# Varying a minibinder against a DUF2007 protein

The starting design is a 93-residue helical minibinder that lays its first two helices against a DUF2007 domain-containing protein from Bacteroidota. All structures and binding effects described here come from computation, not measurement.

Target sequence: MNADLVHVYSAGKTYLAELIRQMLADHEIPSFIVNKQDSVYMFGDIELFVHRDHVIRAKKLIREFEEH

Starting binder: SLYKIIAMIFRYLIYLKKRGKIKTIKKLIAIFKEDAKEEPGLSEEEKELFIKGLKKILSVEAGALDELEKAFEEAEQGTPQATINVAKMVLAQ

Co-folded model of the target and the binder:
Amino acid sequence: MNADLVHVYSAGKTYLAELIRQMLADHEIPSFIVNKQDSVYMFGDIELFVHRDHVIRAKKLIREFEEH
Amino acid sequence: SLYKIIAMIFRYLIYLKKRGKIKTIKKLIAIFKEDAKEEPGLSEEEKELFIKGLKKILSVEAGALDELEKAFEEAEQGTPQATINVAKMVLAQ
């Protein structure tokens, strides 16, 4: 695990996660998806992580995107 | 709601169209199309409508994009039928 990666978003659908990831990329913020779905013992959301240097900006962009 | 997410996708594709990001639009459409195959919250008619509508954004004239973007912004705060109605407006372009 990379200690510099910080969780910024949980999505229940792959296409929502990819939409958010692409939006962040358009603002020059790389993000990484961890899919917790299909676990034998639990089904989770799709989780997005960014580098700690981008957390505040990423969360702001996500909030503004969803509040439209 | 699922229909709010779909309206958000449409709005973002319109934003990308305004900026000439055609490759990104096609990528997002492909992801949605694949995932929609197994989406129990959408009828087959709705899946077809939304996939066709998303693809139509690629050919919508620049003069119509602002009106459609505003309509999807409003649909995001409305009912599922609002999203369906605006998707039909896209196809009518």

Binder helix 1 lies across target Tyr15, Leu16, Leu19, Met23 and Phe65, while helix 2 flanks target Tyr15 and Glu18. Binder Glu39 forms a salt bridge with target Lys13, and helix 4 reaches the target's terminal His68. Every mutation below is in the binder.

## Trial 1: Isoleucine 9 to leucine, glutamate 76 to valine

Ile9 rests against target Tyr15, and Glu76 grazes target His68. Modeling suggests that the double mutant gains substantial affinity, and it becomes the running best.

Leu9 additionally reaches target Leu19, and Val76 settles against target His68. Elsewhere, hydrogen bonds to the target backbone appear, while binder Leu2 and Leu28 lose contacts. Better nonpolar packing may contribute, but neither mutation is tested alone.

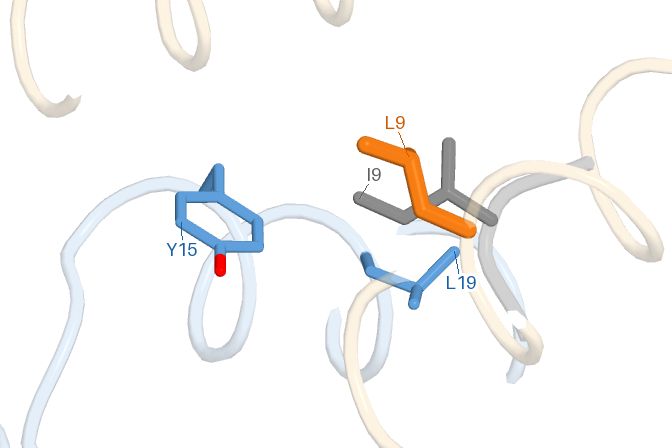
Isoleucine 9 to leucine near target Tyr15 and Leu19, with the old side chain gray, the new one orange and target residues blue. The close-ups each come from a single predicted structure, whose polar contacts are dashed; the text goes by what most predictions agree on, which may be fewer bonds.

## Trial 2: Isoleucine 31 to leucine

Ile31, in helix 2, touches target Thr14, Tyr15 and Glu18. In the prediction, this mutation appears to boost binding, so it is carried forward.

Leu31 has the same partners, and binder Leu28 regains target Leu19. Moving the side-chain branch outward may improve the fit and suit the helix.

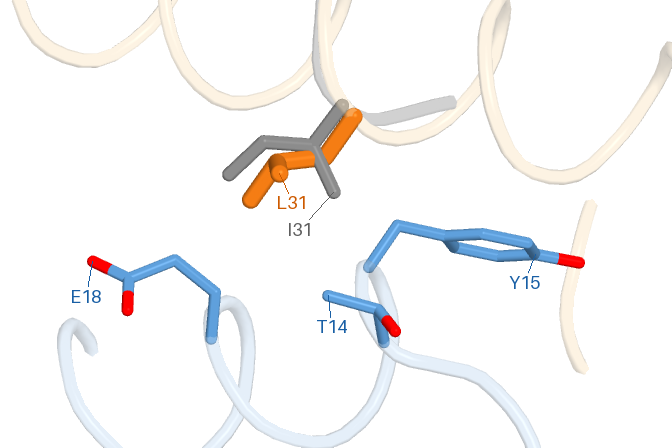
Isoleucine 31 to leucine, with target Thr14, Tyr15 and Glu18.

## Trial 3: Tyrosine 12 to lysine

Tyr12, in helix 1, nestles among target Leu19, Gln22, Met23 and Phe65, hydrogen bonding to the target's backbone and Asp26. Introducing lysine is predicted to lower binding sharply, so Tyr12 stays.

Lys12 forms a salt bridge with target Asp26 but loses target Met23, Phe65 and the backbone bonds. A charge pair apparently cannot replace the ring's packing.

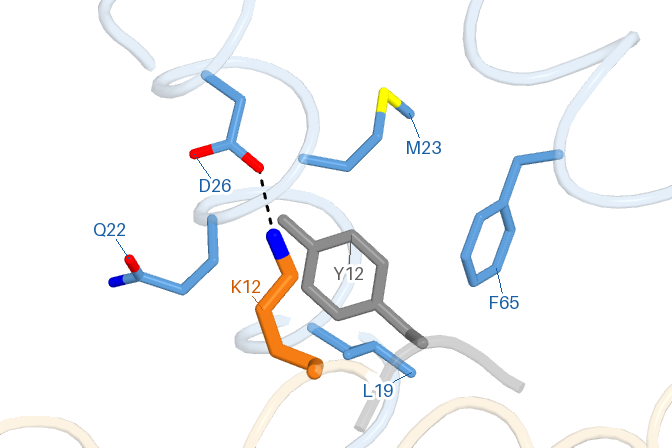
Tyrosine 12 to lysine, with target Leu19, Gln22, Met23, Asp26 and Phe65.

## Trial 4: Tyrosine 12 to leucine, valine 76 to histidine

Tyr12 spans target Leu19 and Phe65, while Val76 now just brushes target Glu67. The computed binding verdict is strongly unfavorable, and both mutations are dropped.

The variant cannot be placed reliably on the target, so contacts offer no explanation. Losing the ring is one plausible cause.

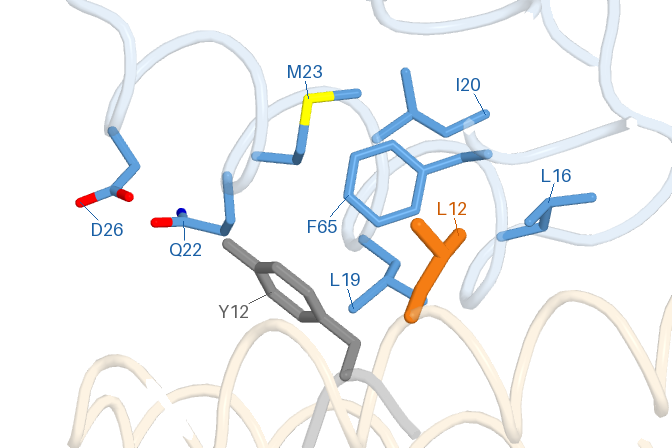
Tyrosine 12 to leucine, with target residues including Leu19, Met23 and Phe65.

## Trial 5: Arginine 11 to leucine

Arg11, in helix 1, hydrogen bonds to the backbone of target Phe65. The leucine variant is expected to bind far less strongly and is set aside.

Leu11 finds no lasting partner. Binder Met8 also loses target Glu66, and binder Tyr12 loses target Phe65, suggesting that arginine holds the target's last helix close.

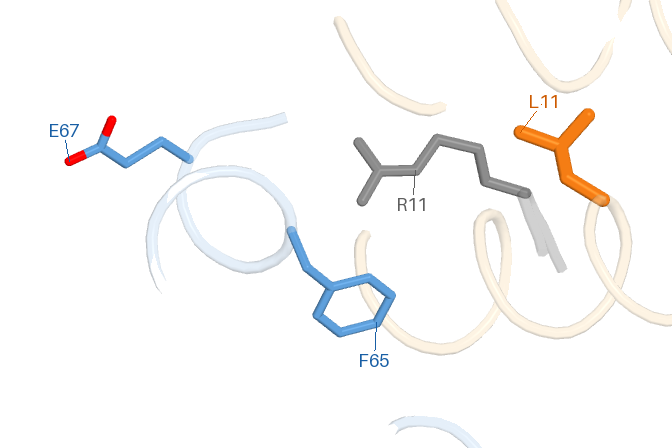
Arginine 11 to leucine, with target Phe65 and Glu67.

## Trial 6: Arginine 11 to valine

A short, branched side chain replaces the arginine that bonds to target Phe65. Predicted binding worsens greatly, and Arg11 remains.

Val11 makes no stable contact, and the same neighboring contacts disappear despite gains elsewhere. Neither nonpolar side chain can donate a hydrogen bond, which probably explains both results.

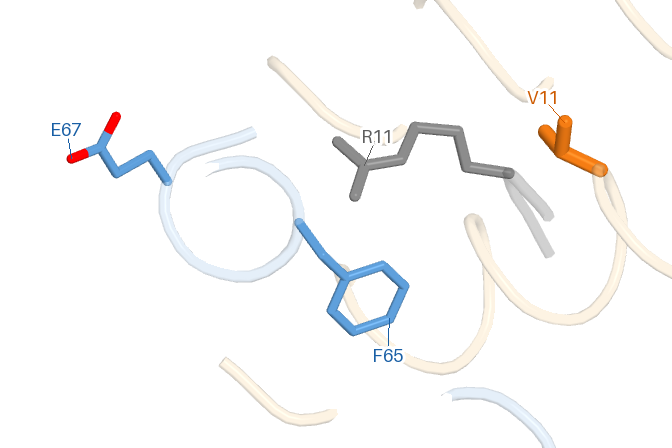
Arginine 11 to valine, with target Phe65 and Glu67.

## Trial 7: Leucine 28 to asparagine, glutamate 73 to lysine

Leu28, in helix 2, leans on target Glu18 and Leu19; Glu73, in helix 4, now has no consistent partner. Modeling suggests a large loss of affinity, leaving the running best unchanged.

No dependable bound arrangement emerges. A polar amide may suit target Leu19 poorly, but the charge reversal could also matter.

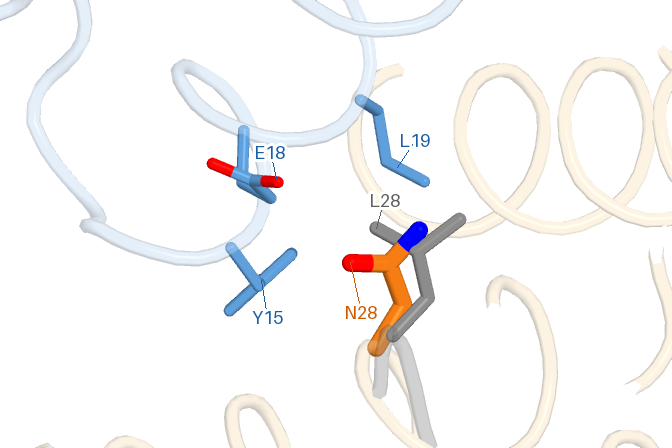
Leucine 28 to asparagine, with target Tyr15, Glu18 and Leu19.

## Trial 8: Tyrosine 15 to histidine

The binder's own Tyr15 lies against target Asp26. In the prediction, the mutation appears neutral and is not adopted.

His15 hydrogen bonds to that aspartate, perhaps an even trade for the lost packing.

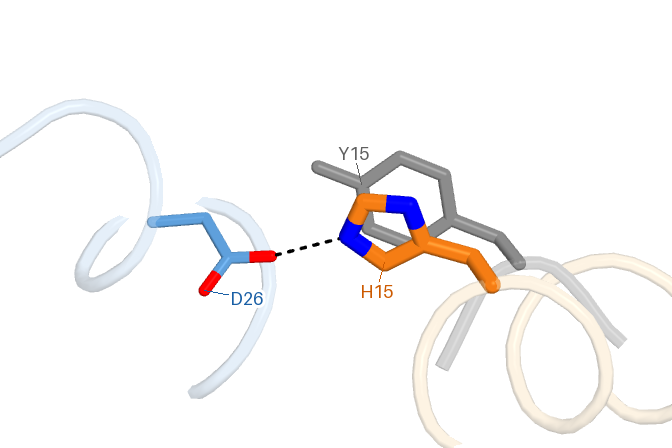
Binder tyrosine 15 to histidine, with target Asp26.

## Trial 9: Lysine 4 to threonine, methionine 8 to tyrosine

In helix 1, Lys4 bonds to the backbone of target Glu66, and Met8 touches target Phe65 and Glu66. Introducing both mutations is expected to lower binding steeply, so neither is kept.

Thr4 only skims target His68, and Tyr8 retains just target Phe65, which binder Arg11 and Tyr12 both lose. The bulky ring may crowd its neighbors, or the missing lysine bond may loosen this region.

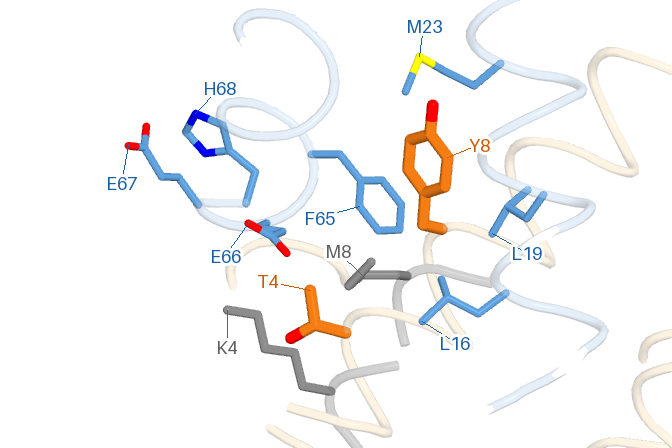
Methionine 8 to tyrosine and lysine 4 to threonine, with target residues including Phe65, Glu66 and His68.

## Trial 10: Tyrosine 12 to methionine, lysine 21 to threonine

Tyr12 reaches target Met23, Asp26 and Phe65, whereas loop residue Lys21 has no regular target contact. The modeled verdict on binding is strongly unfavorable, and the running best stands.

Met12 keeps target Leu19, Gln22 and Met23 but loses target Phe65 and the hydrogen bonds. This again suggests a need for a ring, although Thr21's effect is not separated.

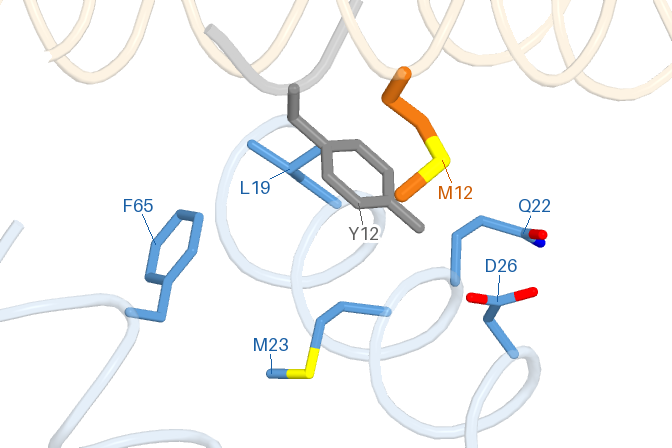
Tyrosine 12 to methionine, with target Leu19, Gln22, Met23, Asp26 and Phe65.

## Trial 11: Isoleucine 5 to aspartate, phenylalanine 72 to alanine

Ile5 touches target Tyr15 and Leu16; Phe72, in helix 4, makes no lasting target contact. This variant is predicted to bind more strongly and becomes the running best.

Asp5 retains only target Leu16, but binder Arg11 now presses against target Phe65, binder Asp35 meets target Lys13, and binder Gln77 bonds to target Glu66's backbone. Aspartate may attract that nearby lysine, or alanine may let helix 4 shift; the trial cannot distinguish these.

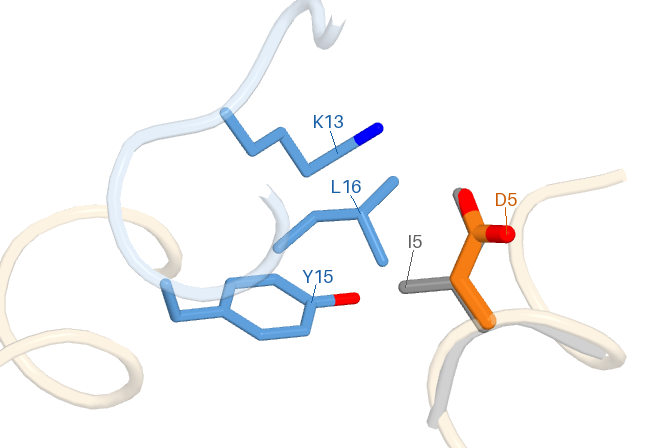
Isoleucine 5 to aspartate, with target Lys13, Tyr15 and Leu16.

## Trial 12: Leucine 9 to phenylalanine, leucine 31 to phenylalanine

Both leucines touch target Tyr15, and Leu31 also meets target Thr14 and Glu18. Computed binding worsens, so the leucines stay.

The rings keep these partners and Phe9 adds target Leu19, while binder Gln77 loses its packing against target Glu67. The contacts do not clearly explain the decline, though crowding is possible.

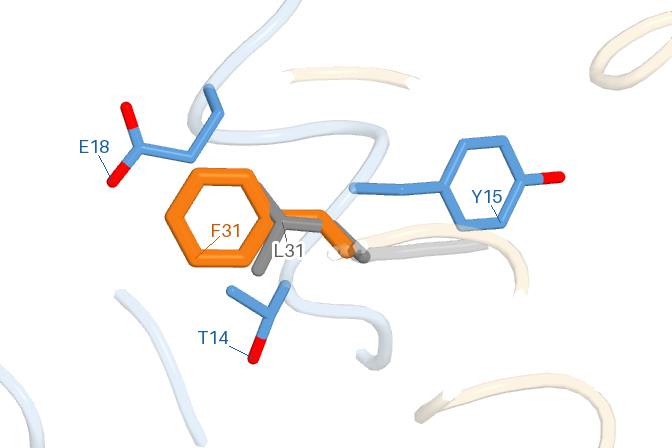
Leucine 31 to phenylalanine, with target Thr14, Tyr15 and Glu18.

## Trial 13: Tyrosine 12 to phenylalanine, leucine 68 to isoleucine

Tyr12 combines ring packing with hydrogen bonds to target Gln22, Met23 and Asp26; Leu68, in helix 4, has no stable target partner. Modeling suggests that the binder retains its affinity, and the running best is unchanged.

Phe12 loses the hydrogen bonds but preserves the packing, including target Phe65, while binder Tyr15 bonds to target Asp26. The ring thus seems more important than its hydroxyl.

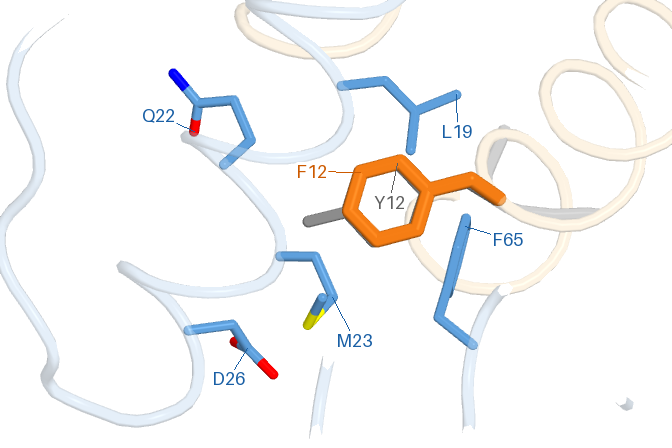
Tyrosine 12 to phenylalanine, with target Leu19, Gln22, Met23, Asp26 and Phe65.

## Trial 14: Tyrosine 12 to phenylalanine, tyrosine 15 to methionine

Tyr12 bonds to target Asp26, which binder Tyr15 only grazes. The pair appears neutral for predicted binding and is not carried forward.

Phe12 again preserves the packing, Met15 stays marginal, and binder Arg19 forms a salt bridge with target Asp26. That aspartate seems to accept various partners.

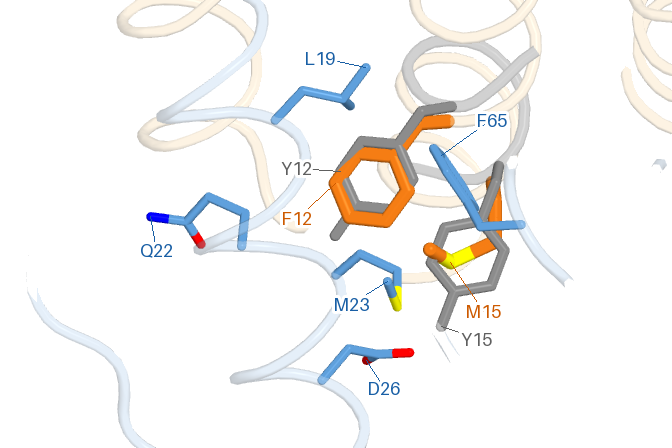
Tyrosine 12 to phenylalanine and tyrosine 15 to methionine, with target residues including Met23, Asp26 and Phe65.

## Trial 15: Leucine 2 to proline, glutamate 61 to proline

Leu2 brushes target Tyr15, and Glu61 has no persistent target contact. Introducing the prolines is expected to leave binding intact; neither is adopted.

Contacts are essentially unchanged. Proline is probably tolerated because these sites lie at a helix's start and in a loop.

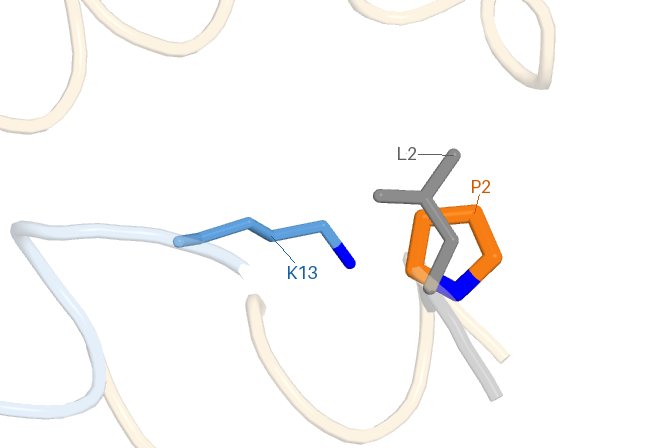
Leucine 2 to proline, with target Lys13.

## Trial 16: Leucine 31 to serine

Leu31 covers target Thr14, Tyr15 and Glu18. The predicted binding verdict is unfavorable, so leucine remains.

Ser31 touches only target Tyr15 and bonds to its backbone. That bond apparently does not repay the lost nonpolar surface.

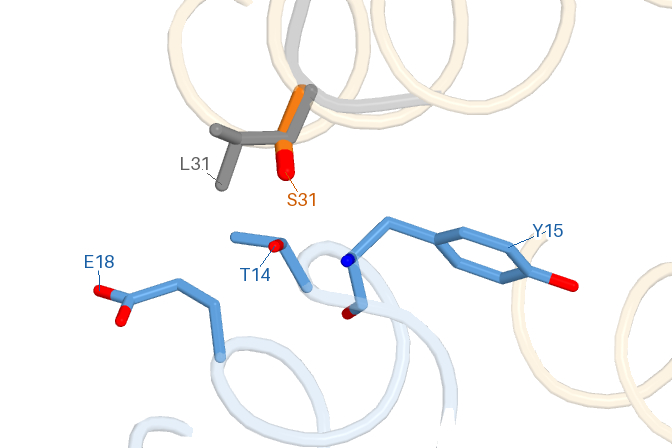
Leucine 31 to serine, with target Thr14, Tyr15 and Glu18.

## Trial 17: Leucine 2 to proline, glutamine 77 to asparagine

Leu2 skims target Tyr15, while Gln77 rests on target Glu67 and bonds to the backbones of target Glu66 and Glu67. The variant is modeled to bind about as strongly and is not kept.

Pro2 remains peripheral, and the shorter Asn77 keeps only the bond to target Glu67, suggesting that glutamine's extra reach adds little.

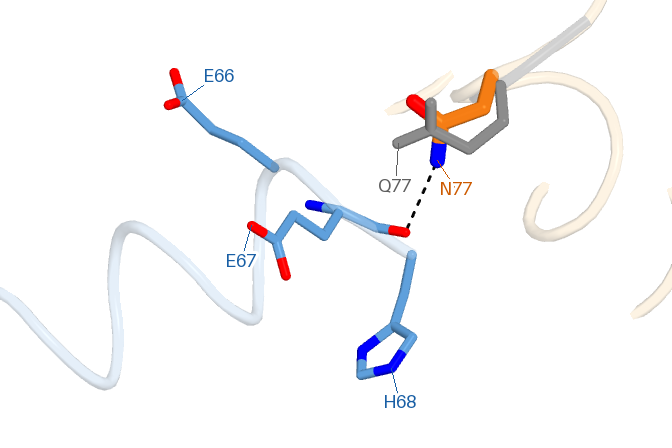
Glutamine 77 to asparagine, with target Glu66, Glu67 and His68.

## The best design overall

The trial 11 design ranks highest, with predicted binding far better than the start's. It carries Asp5, Leu9, Leu31, Ala72 and Val76.

Final binder: SLYKDIAMLFRYLIYLKKRGKIKTIKKLIALFKEDAKEEPGLSEEEKELFIKGLKKILSVEAGALDELEKAAEEAVQGTPQATINVAKMVLAQ

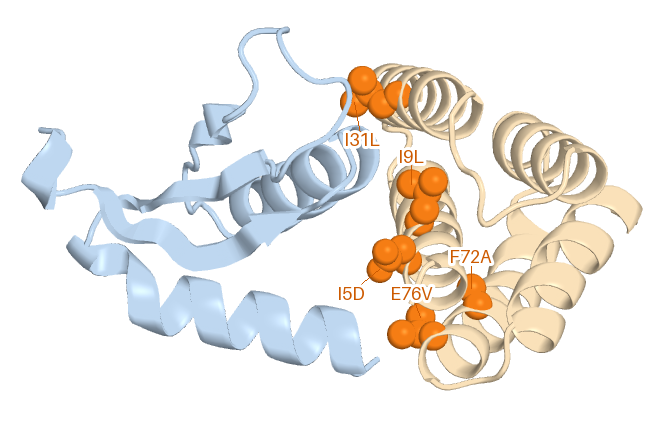
The final complex, with the target pale blue, the binder pale orange and side chains that differ from the start as orange spheres.

## What this target wants

The predictions favor an aromatic ring, tyrosine or phenylalanine, at binder position 12, spanning target Leu19, Met23 and Phe65. Beside it, they favor Arg11 bonding to the target backbone. Against target Tyr15, leucine suits binder position 31 best among the residues tried.

Binder Lys4, Met8, Leu9 and Leu28 also seem worth keeping, as do Asp5, Ala72 and Val76, although that evidence comes from paired mutations. Binder positions 2, 15, 61, 68 and 77 tolerate the changes tried.

The predictions argue against nonaromatic residues at binder position 12, nonpolar ones at 11, and small polar or possibly oversized ones at 31. At positions 12 and 31, avoid trading broad packing for a new salt bridge or hydrogen bond.